# Nanobody recognition of a bacterial nucleotidyl transferase domain

The surface this nanobody covers is made of helices, neighboring strands and several loops, where aromatic and aliphatic side chains lie among charged ones. It belongs to a bacterial polymerase nucleotidyl transferase domain-containing protein.

Target sequence: MNKVYILKFLKDHKKELKENFGLVRIGLFGSYAKDMANDESDIDIYVEFKDKNFKNIAGLWNYLEEQFSKKVDLFYIHKNMRKSLKNNIEKEVIYG

Starting binder sequence: QVQLQESGGGLVQPGGSLRLSCAASGFIFSDEYMSWVRQAPGEGREWVSSISGDGRFKYYADSVKGRFTIARDNVKNTLYLLMDSLKSDDTAVYYCAKIVIDPYTGKLERYWGQGTQVTVSS

Predicted complex (target, then binder):
């Protein structure tokens, strides 16, 4: 499991993810995006949804963990986050 | 710390009924959306139903709509799932769950209990 595989999966399935889970954008960040991951690393995924909906969130989360066979952490940017924290995430994220 | 404990599962015939309960502690129960999810053998977890903190808004998966009813008792800090017209496809471990978003980091957190087994068989 590496950065290239994850990004290819997100790109190749982008239409399916948008249609099935109401996804607006999805991206990779954290240790996998920086090529610093090891076998114990979780996959850090940034998401934006059309509507925050427990069905969509839980559905996407389970789908990604099944496809990658690894723990996935989901992140959502709040409008009220500090600008510096938001900018740091956006600097690291690589969209599928 | 958040603790969720499910109970009320069992063996039931098709067409039968069960009431699941979830005892909650370690957070302000009445402030939180609560959900039921289930996991059939060899499958991933499937969202079943959600209810708002005050109980005013209830949501159901299409596969259970009209047959299952979610409810909560904010005095007893207990979540319920009333299941009617049970089918073999409803056989699963049922989990009481909550999802929260950390307002500082944006990280989503999932919590669930150990689950309660529901088996629907003739």
């Amino acid at each position: 499991m590496n950065k290239v595989y994850i990004l290819k999966f997100l790109k190749d399935h982008k239409k399916e993810l948008k249609e099935n889970f109401g996804l607006v954008r999805i991206g990779l960040f954290g240790s996998y995006a920086k090529d610093m991951a090891n076998d114990e690393s979780d996959i850090d995924i940034y998401v934006e949804f059309k509507d925050k909906n427990f069905k969509n969130i839980a559905g996407l989360w389970n789908y990604l963990e099944e496809q990658f066979s690894k723990k996935v952490d989901l992140f959502y940017i709040h409008k009220n986050m500090r600008k510096s924290l938001k900018n740091n995430i956006e600097k690291e994220v690589i969209y599928g | 710390q958040v603790q969720l404990q499910e109970s009320g599962g069992g063996l039931v015939q098709p067409g039968g009924s069960l009431r699941l309960s979830c005892a909650a502690s370690g957070f302000i129960f009445s402030d939180e959306y609560m959900s039921w999810v289930r996991q059939a053998p060899g499958e991933g977890r499937e969202w079943v139903s959600s209810i708002s903190g005050d109980g005013r808004f209830k949501y159901y998966a299409d596969s259970v709509k009209g047959r299952f009813t979610i409810a909560r008792d904010n005095v007893k800090n207990t979540l319920y799932l009333l299941m009617d017209s049970l089918k073999s496809d409803d056989t699963a471990v049922y989990y009481c769950a909550k999802i929260v978003i950390d307002p500082y980091t944006g990280k989503l957190e999932r919590y669930w209990g150990q689950g309660t087994q529901v088996t629907v068989s003739s």

Residues are numbered sequentially along each chain, without an antibody numbering scheme. The binder's CDR3 loop makes most of the starting contacts. Its backbone forms hydrogen bonds with target strand residues L74 and Y76, and its K107 and R110 form salt bridges with target D73 and E65, respectively. Binder I99 rests against the target's helical F54 and I57.

All structures and outcomes here are computational predictions, and none has been confirmed by experiment. Each variant is made from and compared with the reference, the best design up to that point.

## I101V

Binder I101, in CDR3, touches the target loop residues K52 and H78. Shortening it to valine is computed to be neutral, so the starting design remains the reference. Valine keeps H78 but loses K52, which suggests that the latter contact contributes little.

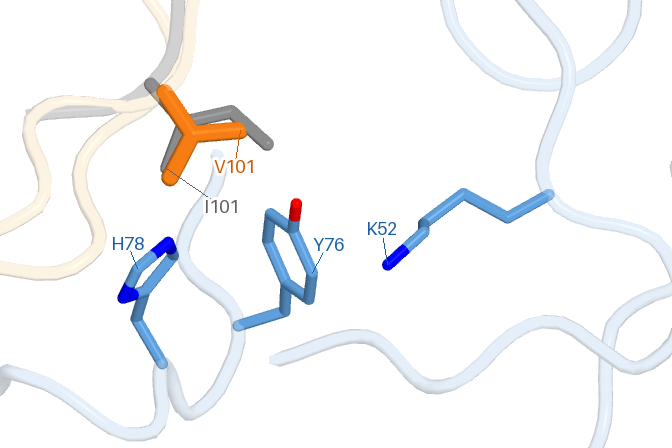
I101V beside target K52, Y76 and H78, with the old side chain in gray, the new one in orange and target residues in blue. Here and below, any dashes link polar atoms that lie close in one sampled model; a bond that most other predictions lack is treated as absent in the text.

## L108Y

Binder L108, also in CDR3, lies against target I57, W61, L74 and F75 and shares a backbone hydrogen bond with L74. Tyrosine here is computed to be favorable, and this variant becomes the reference.

The ring retains those contacts and also reaches target V47 and Y76, probably filling the hydrophobic space between helix and strands more completely. Elsewhere, binder P103 meets target H78, and binder P103 and Y104 gain backbone hydrogen bonds with target M81 and R82, respectively. Binder I101 loses target K52.

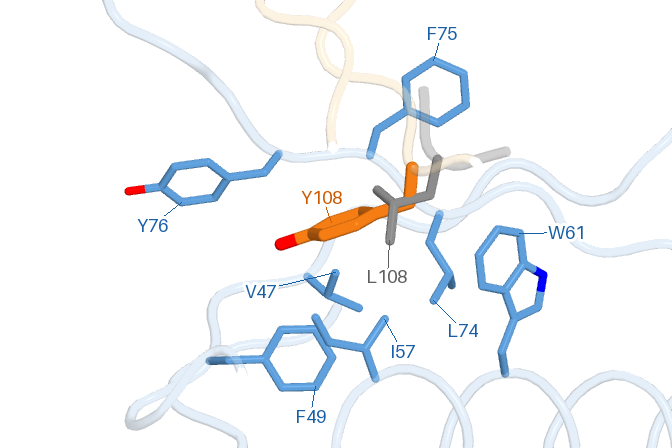
L108Y among target V47, F49, I57, W61, L74, F75 and Y76.

## G106W

Binder G106 joins the CDR3 backbone to that of target Y76 through a hydrogen bond. Replacing it with tryptophan is computed to be strongly unfavorable, and glycine stays. The variant cannot be placed reliably on the target, so its contacts are uncertain. A large ring may not fit where the backbones approach so closely.

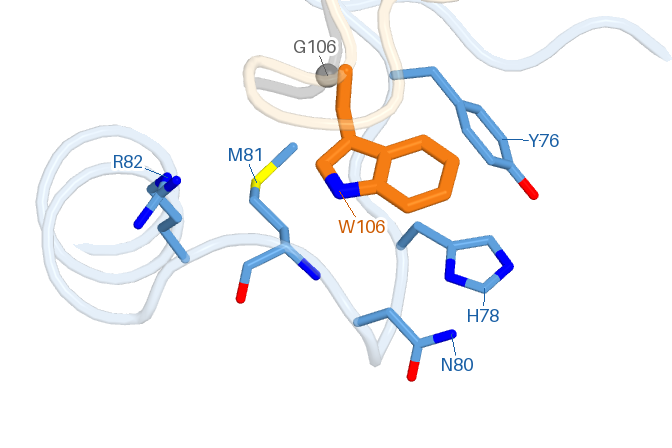
G106W with target Y76, H78, N80, M81 and R82.

## Y108M

Methionine replaces binder Y108, which touches target V47, I57, W61, L74, F75 and Y76. The edit is computed to be unfavorable and is set aside. Methionine keeps the backbone bond but loses V47, I57 and F75, although binder I101 regains target K52. A slender, flexible chain seems to fill this space less well than a broad ring.

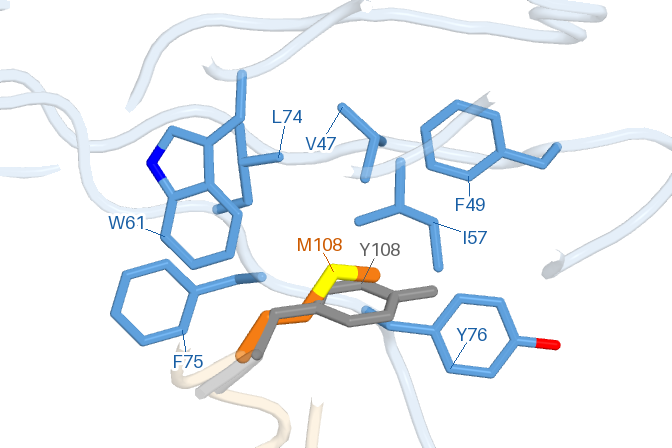
Y108M among target V47, F49, I57, W61, L74, F75 and Y76.

## I101A

In the current reference, binder I101 leans on target Y76. Trimming it to alanine is computed to make no appreciable difference, and isoleucine is retained. Alanine still reaches Y76. Together with the valine result, this suggests that bulk matters little here.

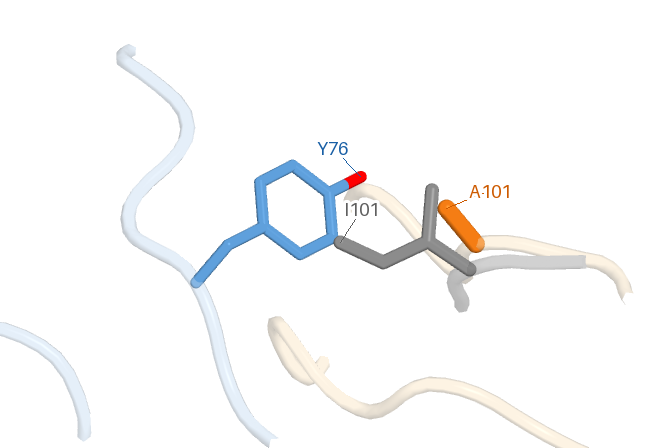
I101A next to target Y76.

## G106A

This edit adds just a methyl group to binder G106, the backbone partner of target Y76. The effect is computed to be strongly unfavorable, so the reference stands.

The hydrogen bond survives, and alanine touches target M81. Farther away, binder S35, V37 and W47 lose target F54, while binder Y33 gains it and W47 meets target A58. Since both alanine and tryptophan fare badly, the loop probably depends on glycine's small size or unusual backbone angles to seat the binder.

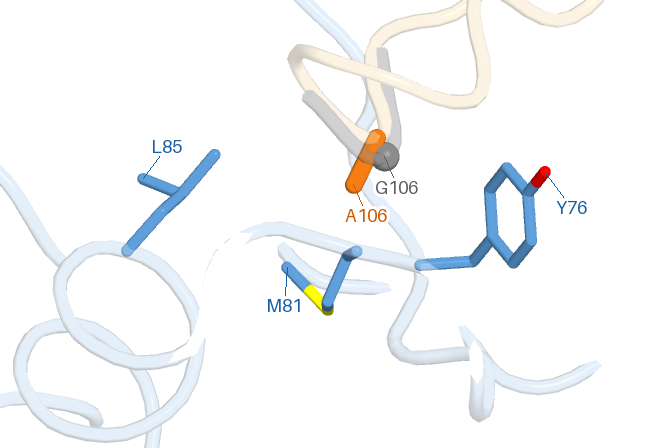
G106A with target Y76, M81 and L85.

## T105K

Binder T105, in CDR3, only grazes target F75, M81 and L85. Lysine in its place is computed to be unfavorable and is not kept. It brushes the same residues, so local contacts do not explain the result. Binder Y104 gains side-chain contact with target R82, while target F54 trades binder S35, V37 and W47 for Y33. That shift, also seen with G106A, may be the cost.

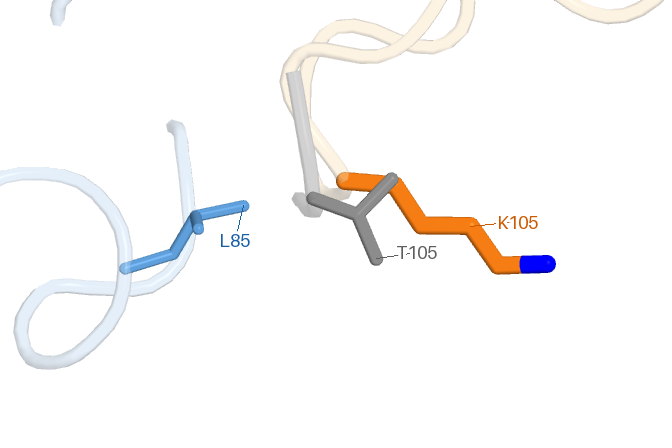
T105K near target L85.

## S35F

In CDR1, binder S35 sits against target F54. A phenylalanine at this position is computed to be unfavorable, leaving serine in place. The new ring still touches F54, and no other contact changes to explain the result. Crowding may outweigh any benefit of pairing two aromatic rings.

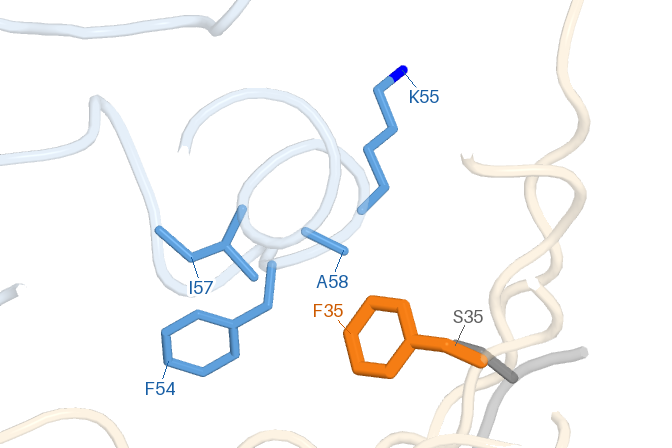
S35F with target F54, K55, I57 and A58.

## K98I

Binder K98, at the base of CDR3, makes only glancing contact with target F54. The change to isoleucine is computed to be favorable and joins L108Y in the reference. Isoleucine hardly touches F54 either, and binder I101 loses target Y76, so the contacts do not account for the gain. An uncharged, beta-branched residue may support the loop's base better.

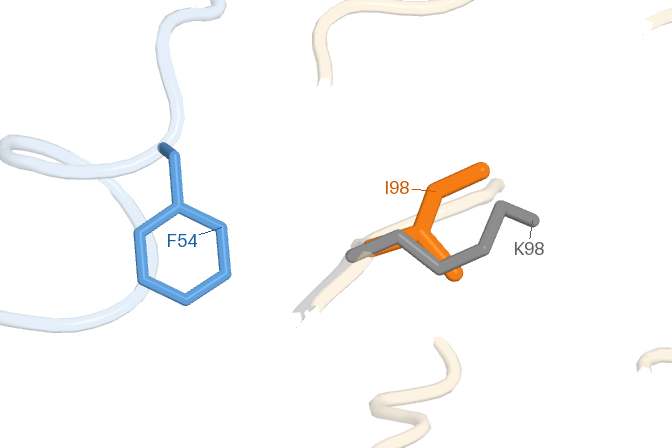
K98I near target F54.

## Y33E

Binder Y33, in CDR1, has no consistent contact with the target in the reference. Exchanging it for glutamate is computed to be strongly favorable, and the reference now carries Y33E+K98I+L108Y.

Glutamate lies against target N53 and F54 and forms a hydrogen bond with the F54 backbone, while binder I101 recovers target Y76. Here a target loop leads into a helix. Backbone NH groups at the start of a helix often lack partners, so a carboxylate is likely to suit this site.

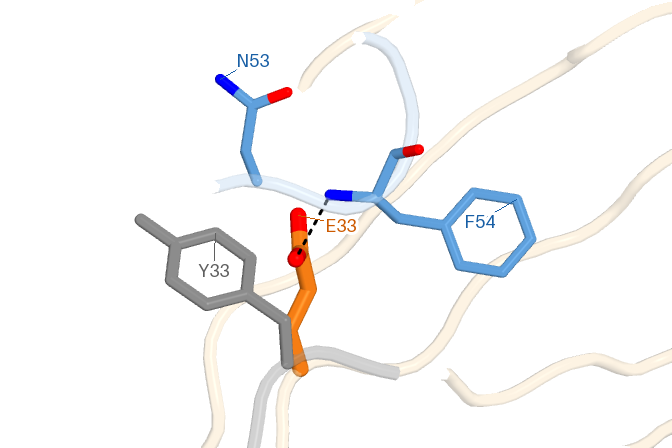
Y33E beside target N53 and F54.

## P103I

Binder P103, in CDR3, touches target H78 and has a backbone hydrogen bond with target M81. Isoleucine is computed to be neutral here, and the reference is unchanged. Both interactions persist, suggesting that neither needs the rigid proline ring.

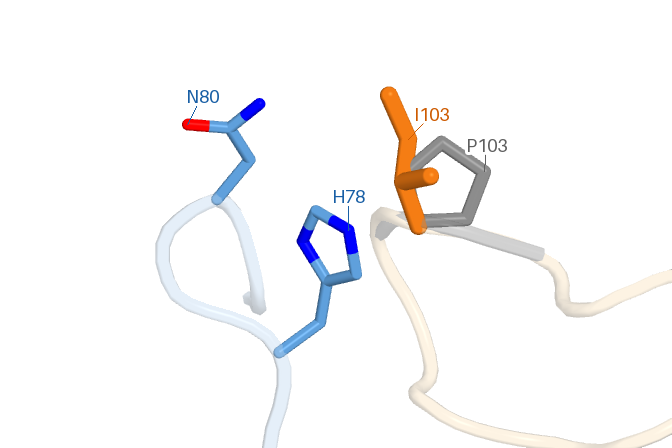
P103I with target H78 and N80.

## P103T

Threonine puts a polar side chain in place of the same proline, the partner of target H78 and M81. The variant is computed to be about level with the reference and is not adopted. Both interactions again remain, and binder Y104 settles against target R82. The backbone bond appears to matter more than side-chain identity.

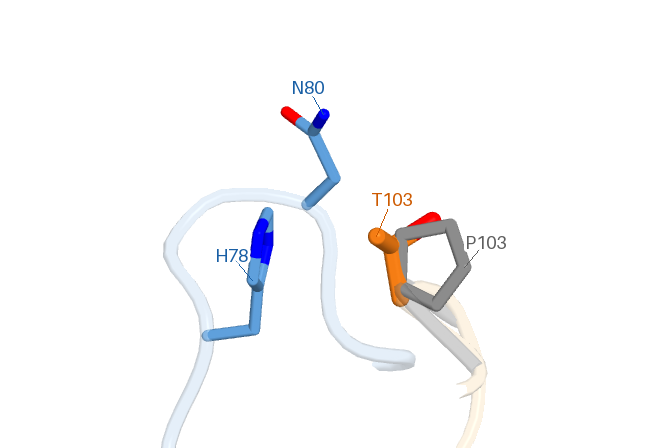
P103T with target H78 and N80.

## Y108R

Binder Y108 now contacts target F49 and K52 as well as V47, I57, W61, L74, F75 and Y76. Substituting arginine is computed to be strongly unfavorable, so tyrosine stays.

Arginine preserves the backbone bond with L74 and adds a hydrogen bond to the F75 backbone, but its packing shrinks to F49, W61 and L74. The added bond probably cannot repay the lost contact and the cost of putting a charge in a largely nonpolar site.

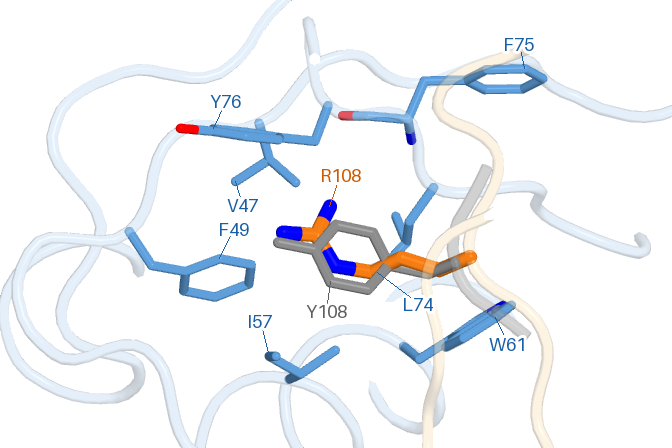
Y108R among target V47, F49, I57, W61, L74, F75 and Y76.

## Y104I

Binder Y104, in CDR3, holds target R82 through a backbone hydrogen bond. With isoleucine, the outcome is computed to be essentially unchanged, and tyrosine is kept. The bond remains, and the new side chain touches R82 without evident benefit.

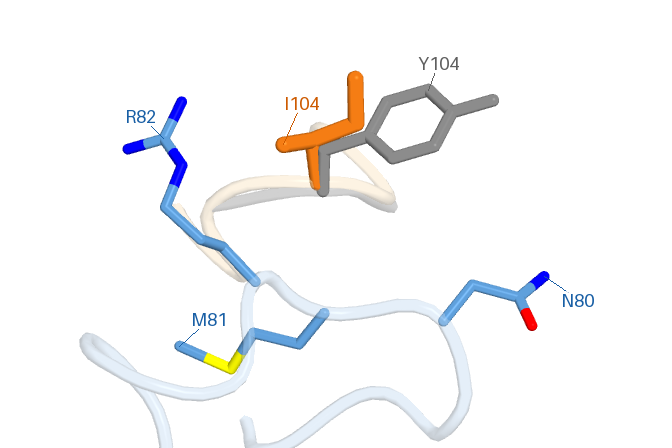
Y104I beside target N80, M81 and R82.

## S35T

Threonine adds a methyl group to binder S35, next to target F54. This edit is computed to be unfavorable and is dropped. Threonine still touches F54, but binder E33 and W47 no longer rest against it, while binder R110 gains a hydrogen bond to target N62. As with phenylalanine, extra bulk seems to disturb a close fit.

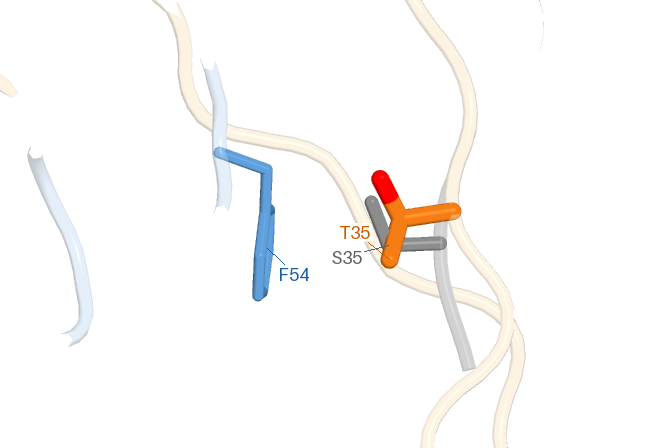
S35T next to target F54.

## Y104K

Lysine brings a positive charge to the position of binder Y104, whose backbone bonds to target R82. The effect is computed to be neutral, and the reference holds. The bond is intact, and the lysine may simply point away from the like-charged arginine.

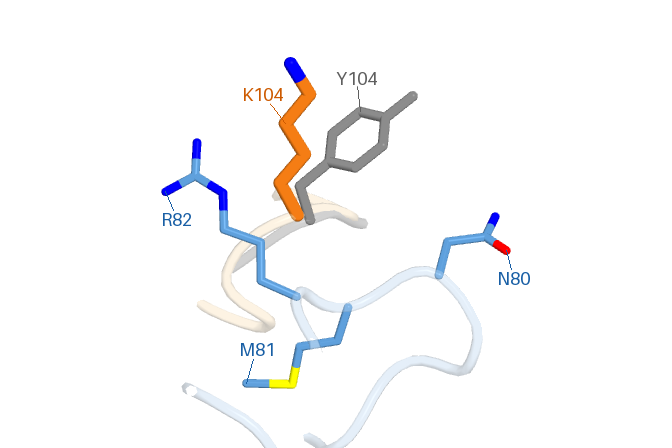
Y104K beside target N80, M81 and R82.

## Y104E

Glutamate instead places a negative charge at binder Y104, the backbone partner of target R82. This too is computed to be neutral and is not carried forward. The backbone bond persists, with no salt bridge to R82. Tolerance of either charge suggests a side chain largely exposed to solvent.

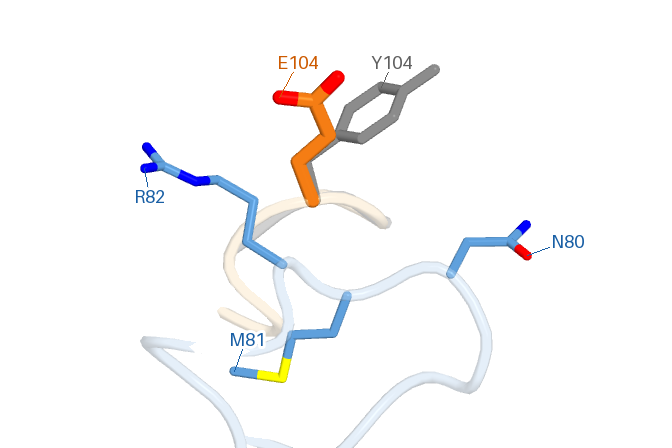
Y104E beside target N80, M81 and R82.

## Y33E+K98I+L108Y

The best design of the series carries these three edits. Together they are computed to be strongly favorable relative to the start, and the interface is predicted with confidence.

Final binder sequence: QVQLQESGGGLVQPGGSLRLSCAASGFIFSDEEMSWVRQAPGEGREWVSSISGDGRFKYYADSVKGRFTIARDNVKNTLYLLMDSLKSDDTAVYYCAIIVIDPYTGKYERYWGQGTQVTVSS

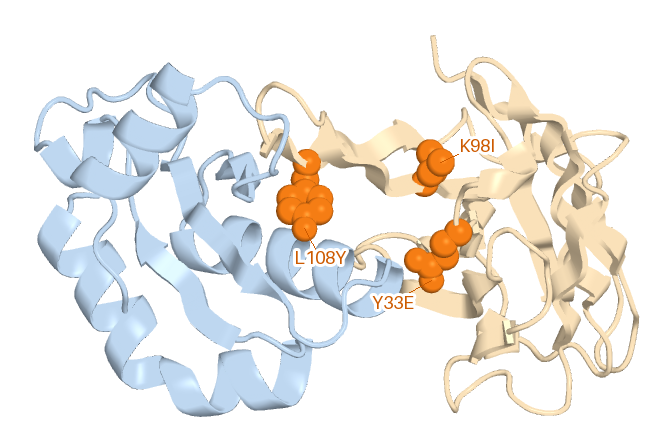
The whole final complex, with the target in pale blue, the binder in pale orange and side chains that differ from the start as orange spheres.

## What this target wants from a binder

The predictions favor two main anchors. One is tyrosine at binder position 108, filling the hydrophobic space around target I57, W61, L74 and F75 where leucine, methionine and especially arginine do less well. The other surrounds target F54, with binder E33 bonding to its backbone, a small serine at 35, and V37, W47, A97 and I99 alongside. Isoleucine is preferred to lysine at binder position 98, perhaps indirectly.

In the modelled complex, backbone hydrogen bonds fasten CDR3 at binder positions 103, 104, 106 and 108, supported by salt bridges from K107 and R110, which no variant tests. Positions 101, 103 and 104 accept every side chain tried. The predictions favor keeping glycine at 106 and avoiding added bulk at 35, lysine at 105 and arginine at 108.